A tyrosine lying among isoleucines and leucines marks this site on a Campylobacter transposase, a largely helical surface with acidic residues along its edges. The binder is a 93-residue helical minibinder. Every structure and binding change described here comes from a computational model, and none has been observed in an experiment.

Target: MVNLIKELEDIKVASEDEIFNLVCELIPQTKYILDNEKGMGKNLAIYLFPIFYYSKDKNYKEIISFLGLTPTIYESGTSVKKRTKIDKKGSNLVRKALFMSALSCVRFNPKFKDFYERLLSNGKPKKVALIAVCNKMIRHLKNKYFRYE

Starting binder: SRRRRRVGRRVGRRLRRLGRRFRRYLRRFRRAVRNEDLPIEERVRRVIELKFKMEVYLPELVANAQELLDAGYTPEEIVEYLDDAREEMGLFN

Co-folded model of the target and the binder:
């Protein structure tokens, strides 16, 4: 049983590594970004960085809106966002990867940890605070690494 | 047993087919990423689609492994089936 589970995990890791290598070929700064951003890993890079690269002419607010991450929607518990440029399944995968990275960032990345803790101390529910961290991560990554003029 | 052998042959064929489809898909996306004649936007879209395909194939591997377990195969025997699938997928360790 242990060997079977390990083999399945090894296949998963090998396939992710192949896709990550393709992302690094497309976006050469990928490894540099991950080395400089604690809490961000290969899975986030696979799903999010191509979106930034594809959307060079969009500001971070447009990317947040495109992904359905507007804070007002999550605070109300109502979703009224329409997906206009990526299909529903692709958008869901990107949000999942970003949310999982936000969980890591609030533990290991001082900027996002401090921001998250301030929101909690101000009475925000954990999920609302984590969505705000996701938004801040998008703004940070877009402005620092993916600003094209 | 006869049932065990029939399940083994059926699962083996499914896993080889899954492996060949995945390898073909991966090769196409590798070419697209490296093909300077394709727009960057198209290359990005194909990388996203490949990751979506990964979300589908892993449950299929798990389901086939479970079918072998239910038919009485040992975990060590099932690992051999998965090793063959990995090779067919073009994923080398």
């Amino acid at each position: 049983m242990v060997n079977l589970i390990k083999e399945l995990e090894d296949i998963k890791v090998a396939s992710e590594d192949e896709i990550f290598n393709l992302v690094c070929e497309l976006i050469p700064q990928t490894k540099y970004i991950l080395d400089n951003e604690k809490g961000m890993g290969k899975n986030l890079a696979i799903y999010l960085f191509p979106i930034f690269y594809y959307s060079k002419d969009k500001n971070y607010k447009e990317i947040i809106s495109f992904l359905g991450l507007t804070p007002t929607i999550y605070e109300s518990g109502t979703s009224v966002k329409k997906r206009t440029k990526i299909d529903k399944k692709g958008s869901n995968l990107v949000r999942k990867a970003l949310f999982m990275s936000a969980l890591s960032c609030v533990r290991f990345n001082p900027k996002f940890k401090d921001f998250y803790e301030r929101l909690l101390s101000n009475g925000k529910p954990k999920k609302v605070a984590l969505i705000a961290v996701c938004n801040k991560m998008i703004r940070h990554l877009k402005n620092k690494y993916f600003r094209y003029e | 047993s006869r049932r065990r052998r029939r399940v083994g042959r059926r699962v083996g064929r499914r896993l080889r087919r899954l492996g060949r489809r995945f390898r073909r898909y991966l090769r196409r996306f590798r070419r697209a990423v490296r093909n300077e004649d394709l727009p960057i936007e198209e290359r990005v879209r194909r990388v996203i689609e490949l990751k979506f395909k990964m979300e589908v194939y892993l449950p299929e591997l798990v389901a086939n492994a479970q079918e072998l377990l239910d038919a009485g195969y040992t975990p060590e025997e099932i690992v051999e089936y998965l090793d063959d699938a990995r090779e067919e997928m073009g994923l080398f360790n």

Each trial mutates the best binder so far, called the incumbent. Mutated residues always belong to the binder, and the residues they touch belong to the target.

Trial 1 makes I48Q and M54N in the starting design. Ile48, in helix 2, grazes Ile51 and Ile86, while Met54, in the following loop, rests on Ser15 and Ile19. Compared with the incumbent, the pair produces much looser predicted binding. The model cannot place the variant reliably. Both mutations put polar amides near greasy target side chains, which may be the cost.

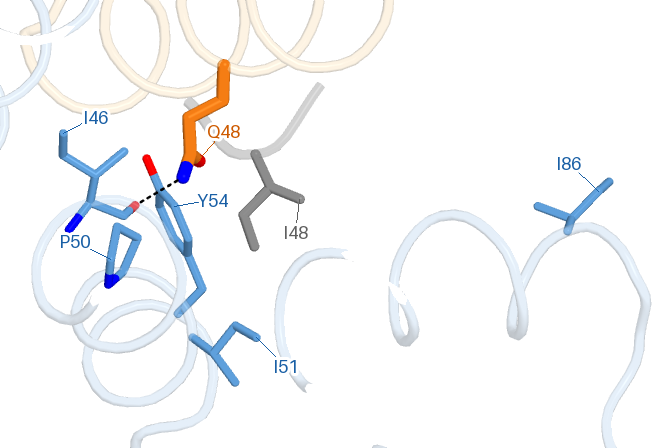
I48Q near target Pro50, Ile51 and Ile86, with the old side chain gray, the new one orange and target residues blue. Each close-up shows one of several predicted models, with close polar atoms joined by dashes; the discussion ignores those that don't recur across predictions.

Trial 2 tries R14Q and V44I. Arg14 has no lasting contact, and Val44, in helix 2, sits against Leu26, Pro50 and Tyr53. Predicted affinity decreases relative to the incumbent. Gln14 stays clear of the target, while Ile44 meets Ile51 and Phe66 instead, and binder Ile40 trades Leu26 for Tyr54. The extra carbon may push helix 2 out of its seat.

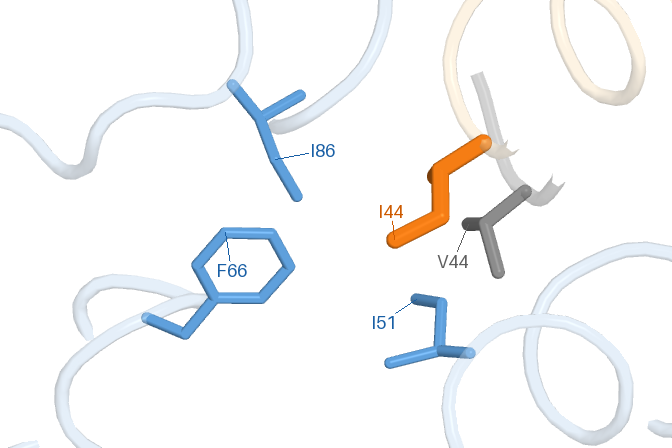
V44I with target Ile51, Phe66 and Ile86, the old binder overlaid on the new pose.

Trial 3 combines R34I and L61S. Arg34, in helix 1, forms a salt bridge with Glu25, and Leu61, in helix 3, leans on Ile11. The modelled variant is seemingly a far weaker binder. No dependable pose emerges. A charge pair and a hydrophobic contact are removed together, and either loss could be responsible.

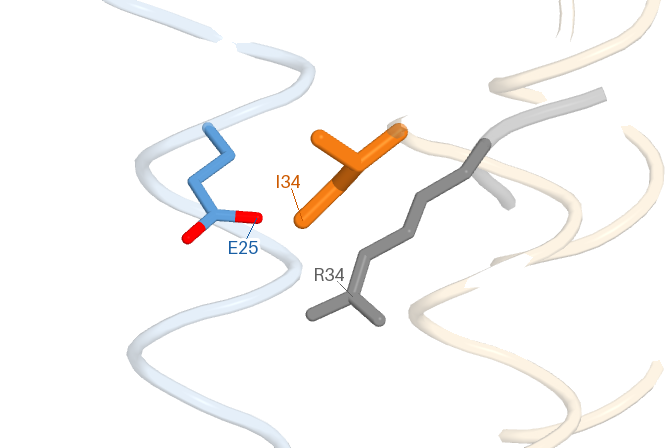
R34I beside target Glu25.

Trial 4 makes L61R and E76M, replacing the leucine on Ile11 and a helix 4 glutamate that brushes Asn3. With these, the binder is expected to grip much more loosely than the incumbent. Its placement is uncertain. Arginine plausibly brings too much length and charge to a nonpolar patch, though Met76 is not tested alone.

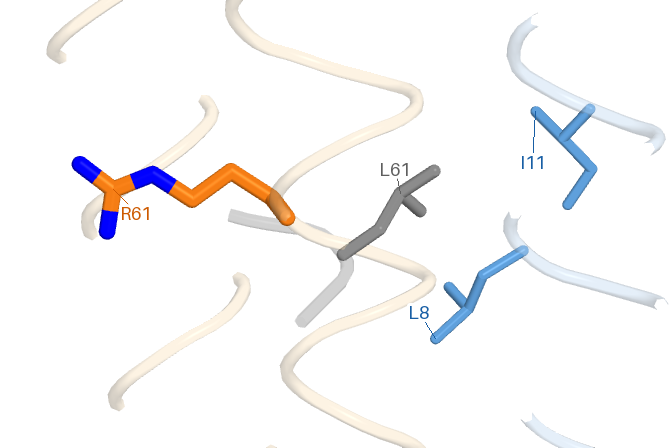
L61R near target Leu8 and Ile11, the variant overlaid on the earlier design's pose.

Trial 5 pairs Y57F with P75N. Tyr57, in helix 3, hydrogen-bonds to Ser15, and Pro75, in helix 4, touches Met1. The mutations produce roughly equivalent predicted binding, so the incumbent stays. Phe57 holds no steady contact, and Asn75 lies against Leu4. The hydrogen bond to Ser15 appears dispensable.

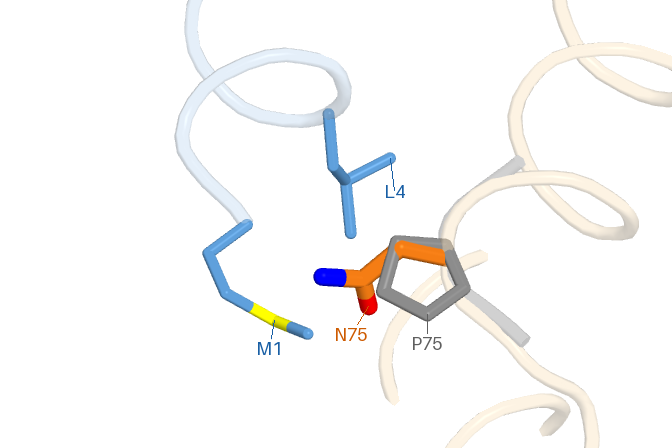
P75N with target Met1 and Leu4.

Trial 6 makes K51L and Y57L. Lys51, in helix 2, forms a salt bridge with Glu16 and lies along Ile19, Ile46 and Tyr47, while Tyr57 has its bond to Ser15. Predicted affinity increases, and both mutations enter the incumbent. Leu51 keeps Ile46 and Tyr47, Leu57 only skims Ile11 and Ser15, and binder Val47 gains Pro50. Leucine may suit the hydrophobic surroundings of position 51 better than a charge does, but the two mutations share the credit.

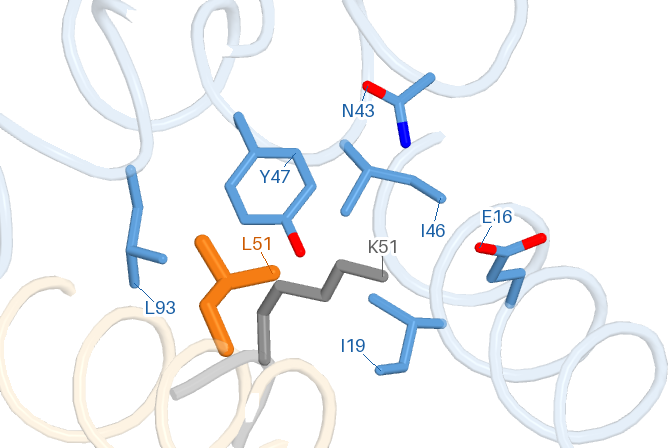
K51L among target Glu16, Ile19, Ile46 and Tyr47.

Trial 7 tests R43L and L61F. Arg43 has no regular partner, and Leu61 now contacts both Leu8 and Ile11. In the model, this variant looks a far weaker binder. Leu43 also finds no partner, while Phe61 loses Ile11 and only grazes Leu8. A rigid ring probably fits this spot less well than branched leucine, despite being hydrophobic.

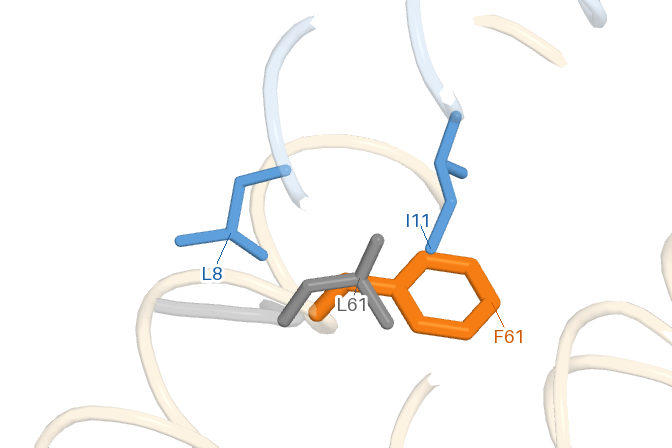
L61F with target Leu8 and Ile11.

Trial 8 makes E41M and L82K. Glu41 brushes Tyr54, and Leu82, in helix 4, rests on Glu7 and Leu8. Once they are made, the predicted grip is far looser than the incumbent's. The model settles on no trustworthy complex. Lysine could in principle pair with Glu7, but burying its charge beside Leu8 may cost more than that would return.

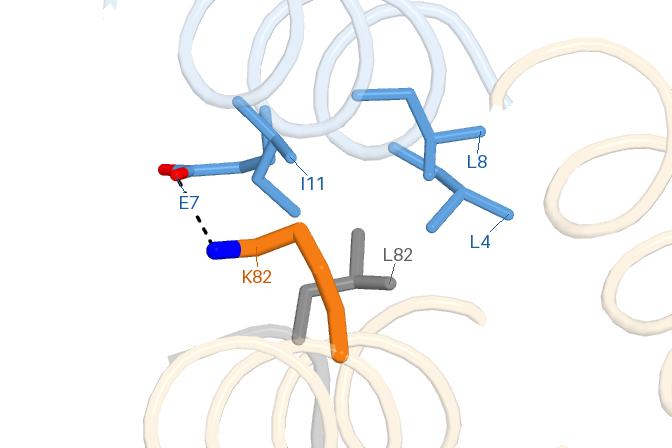
L82K among target Leu4, Glu7, Leu8 and Ile11.

Trial 9 combines V44I with A71V. In the current incumbent Val44 touches Tyr54, and Ala71 has no consistent contact. The pair produces much looser computed binding. Ile44 reaches Leu26 and Pro50, and Val71 stays off the target, but distant binder residues Arg86 and Met89 both lose Ile11. As in trial 2, a larger residue at 44 may shift the whole binder, although it again has a companion mutation.

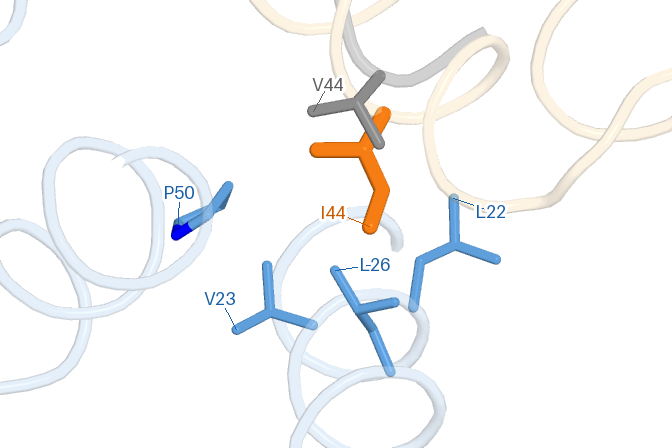
V44I with target Leu22, Leu26 and Pro50, the old binder overlaid on the new pose.

Trial 10 tries V33I and E55S. Val33, in helix 1, lies on Glu25 and Leu26, and loop residue Glu55 on Leu93. Predicted affinity about matches the incumbent's, and neither mutation is kept. Ile33 covers Leu22 and Leu26, while Ser55 lightly touches Tyr47 and Leu93. Position 33 seems to have room for an extra carbon.

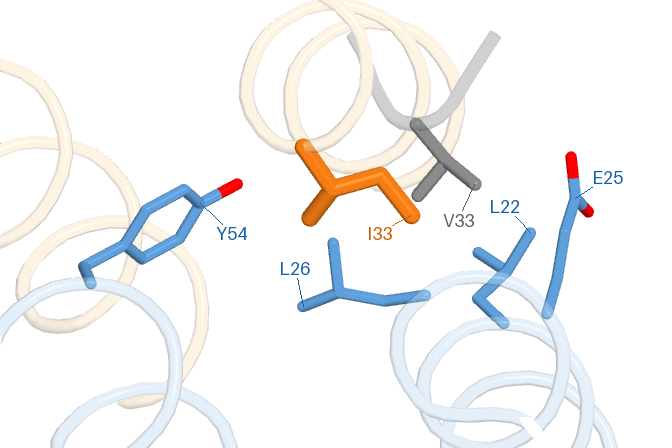
V33I with target Leu22, Glu25 and Leu26.

Trial 11 makes F52R and M54F. Phe52, at the end of helix 2, lies against Ile86, Lys89 and Gly90, and Met54 against Glu16, Ile19 and Tyr47. The modelled variant is seemingly a far stronger binder and becomes the incumbent, carrying both mutations forward. Arg52 only grazes Asp87 and Gly90, and Phe54 sits on Ile19. The ring may cover Ile19 more snugly, and arginine may benefit from the nearby aspartate, but these sparser contacts do not explain so large a gain.

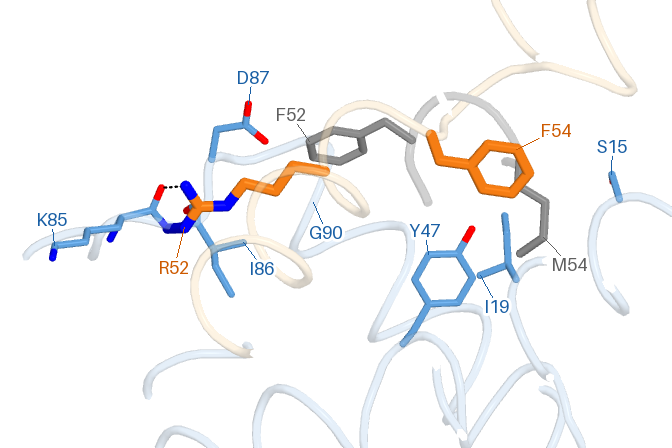
M54F and F52R with target Ile19, Tyr47, Asp87 and Gly90, the old binder overlaid on the new pose.

Trial 12 introduces E55Y and L91Y. Glu55 now just skims Leu93, and Leu91, in the binder's tail, contacts Ala14, Ser15 and Glu18. The binder is then expected to hold the target much more loosely. Tyr55 rests on Leu93, and Tyr91 keeps the leucine's partners while adding a hydrogen bond to Ser15. Elsewhere, binder Phe29 loses Leu22 and binder Leu58 loses Leu8, so the bulky rings may buy local contacts at the expense of overall fit.

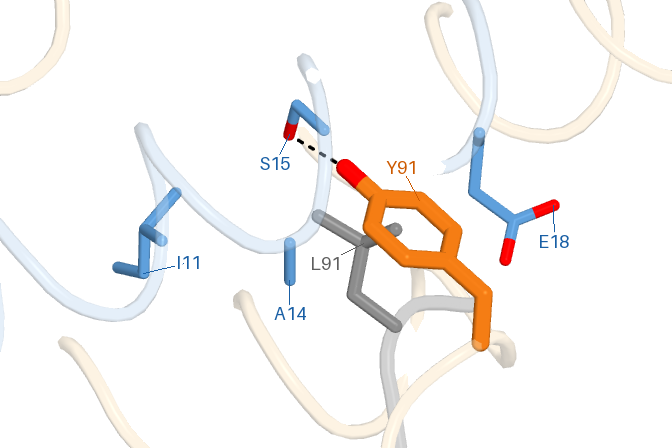
L91Y with target Ala14, Ser15 and Glu18.

Trial 13 makes L26F and L61Y. Binder Leu26, in helix 1, touches Glu18, and Leu61 touches Ile11. Together the mutations produce far looser predicted binding. Phe26 adds Leu22, but Tyr61 gives up Ile11 and hardly reaches Leu8. This echoes Phe61 and suggests that rings fit poorly there.

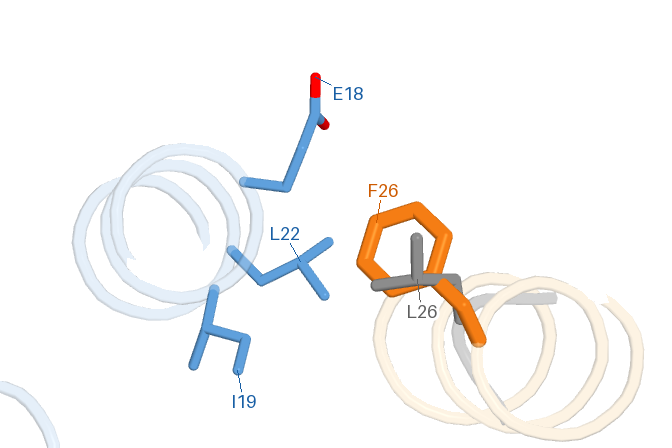
L26F with target Glu18, Ile19 and Leu22.

Trial 14 pairs Y25H with V33A, both in helix 1. Tyr25 brushes Ile19, and Val33 now rests on Leu22 and Leu26. Computed affinity falls sharply relative to the incumbent. His25 makes no lasting contact, and Ala33 keeps only Leu26. Since isoleucine was tolerated at 33, alanine may simply be too short, though His25 could contribute.

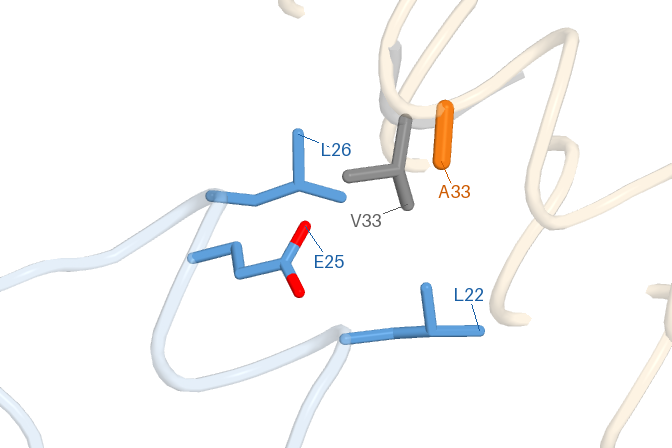
V33A with target Leu22, Glu25 and Leu26.

Trial 15 tests R52E and P75L. Arg52 is in light contact with Asp87 and Gly90, and Pro75 lies on Met1. The variant is modelled as a much weaker binder. Glu52 meets Lys89 and Leu93 and hydrogen-bonds to the Gly90 backbone, while Leu75 moves to Leu4 and binder Leu69 loses Met1. Pro75 was replaced without evident harm in trial 5, so suspicion falls on the negative charge near Asp87, although the new contacts themselves look favorable.

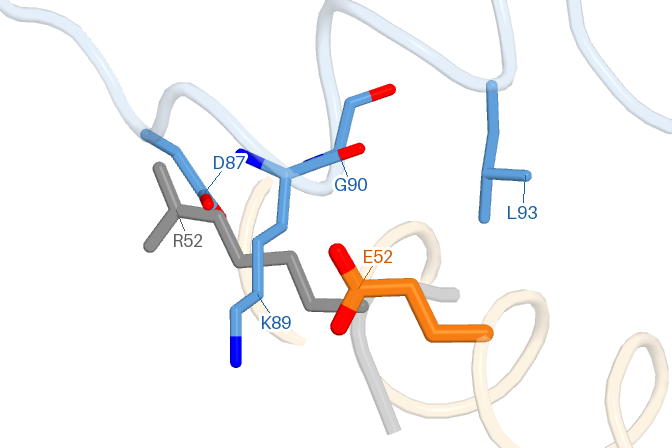
R52E with target Asp87, Lys89, Gly90 and Leu93, the old binder overlaid on the new pose.

Trial 16 makes I40R and R86K. Ile40, in helix 2, contacts Leu26 and Tyr53, while Arg86, in helix 4, forms a salt bridge with Glu7 and leans on Ile11. The binder is predicted to grip about as tightly as the incumbent, which stays. Arg40 retains Tyr53, and Lys86 preserves both the bridge and the Ile11 contact. Either basic side chain appears able to serve at 86.

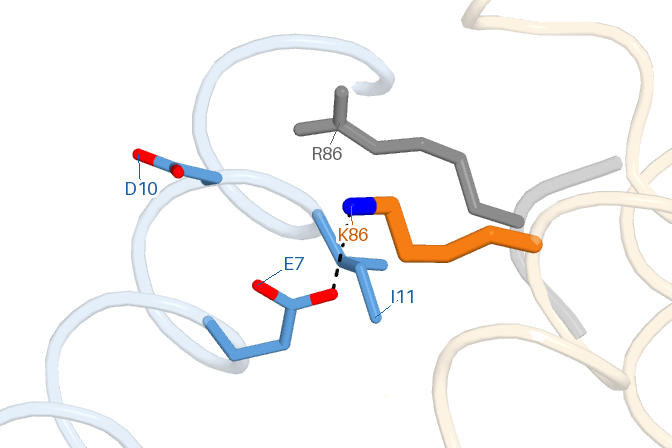
R86K with target Glu7, Asp10 and Ile11.

Trial 17 combines R45Y and L51A in helix 2. Arg45 rests on Tyr54, and Leu51 on Ile46 and Tyr47. The pair produces much looser predicted binding. Tyr45 turns to Lys85, while Ala51 loses Ile46 but still touches Tyr47, with a backbone hydrogen bond to it. Alanine probably leaves a gap that leucine filled, though leaving Tyr54 may also matter.

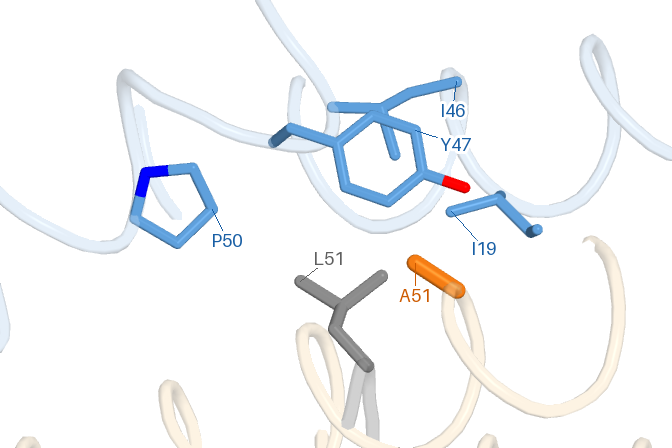
L51A with target Ile19, Ile46, Tyr47 and Pro50.

The best design overall is that of trial 11, carrying K51L, F52R, M54F and Y57L. It is predicted to bind far better than the start, with a confidently modelled interface.

Final binder: SRRRRRVGRRVGRRLRRLGRRFRRYLRRFRRAVRNEDLPIEERVRRVIELLRKFEVLLPELVANAQELLDAGYTPEEIVEYLDDAREEMGLFN

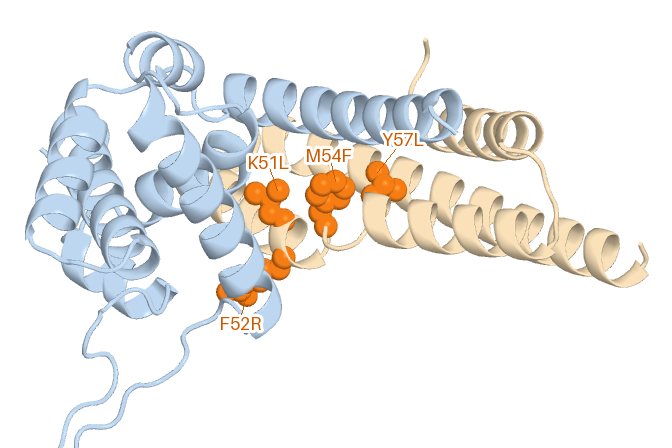
The final complex, with the target pale blue, the binder pale orange and side chains that differ from the start as orange spheres.

For this target, the predictions favor closely sized hydrophobic side chains across a broad surface, though paired mutations make each assignment an inference. Near the binder's middle, they favor Leu51 against target Ile46 and Tyr47, Phe54 on target Ile19, and arginine over glutamate at 52. Binder Val44 and Ile48 cover the patch around target Pro50 and Tyr54, and valine or isoleucine at 33 covers target Leu22 and Leu26. At the other end, binder Leu61 and Leu82 lie on target Ile11 and Leu8, respectively. Basic residues complete the modelled interface: binder Arg30 with target Glu18, Arg34 with target Glu25, and arginine or lysine at 86 with target Glu7.

The predictions argue against polar or charged replacements at binder positions 48, 54, 61 and 82, rings at 61, isoleucine at 44, alanine at 33 or 51, and tyrosines at 55 and 91 together. An added hydrogen bond is no assurance of tighter predicted binding here, and preserving the hydrophobic fit appears to matter more.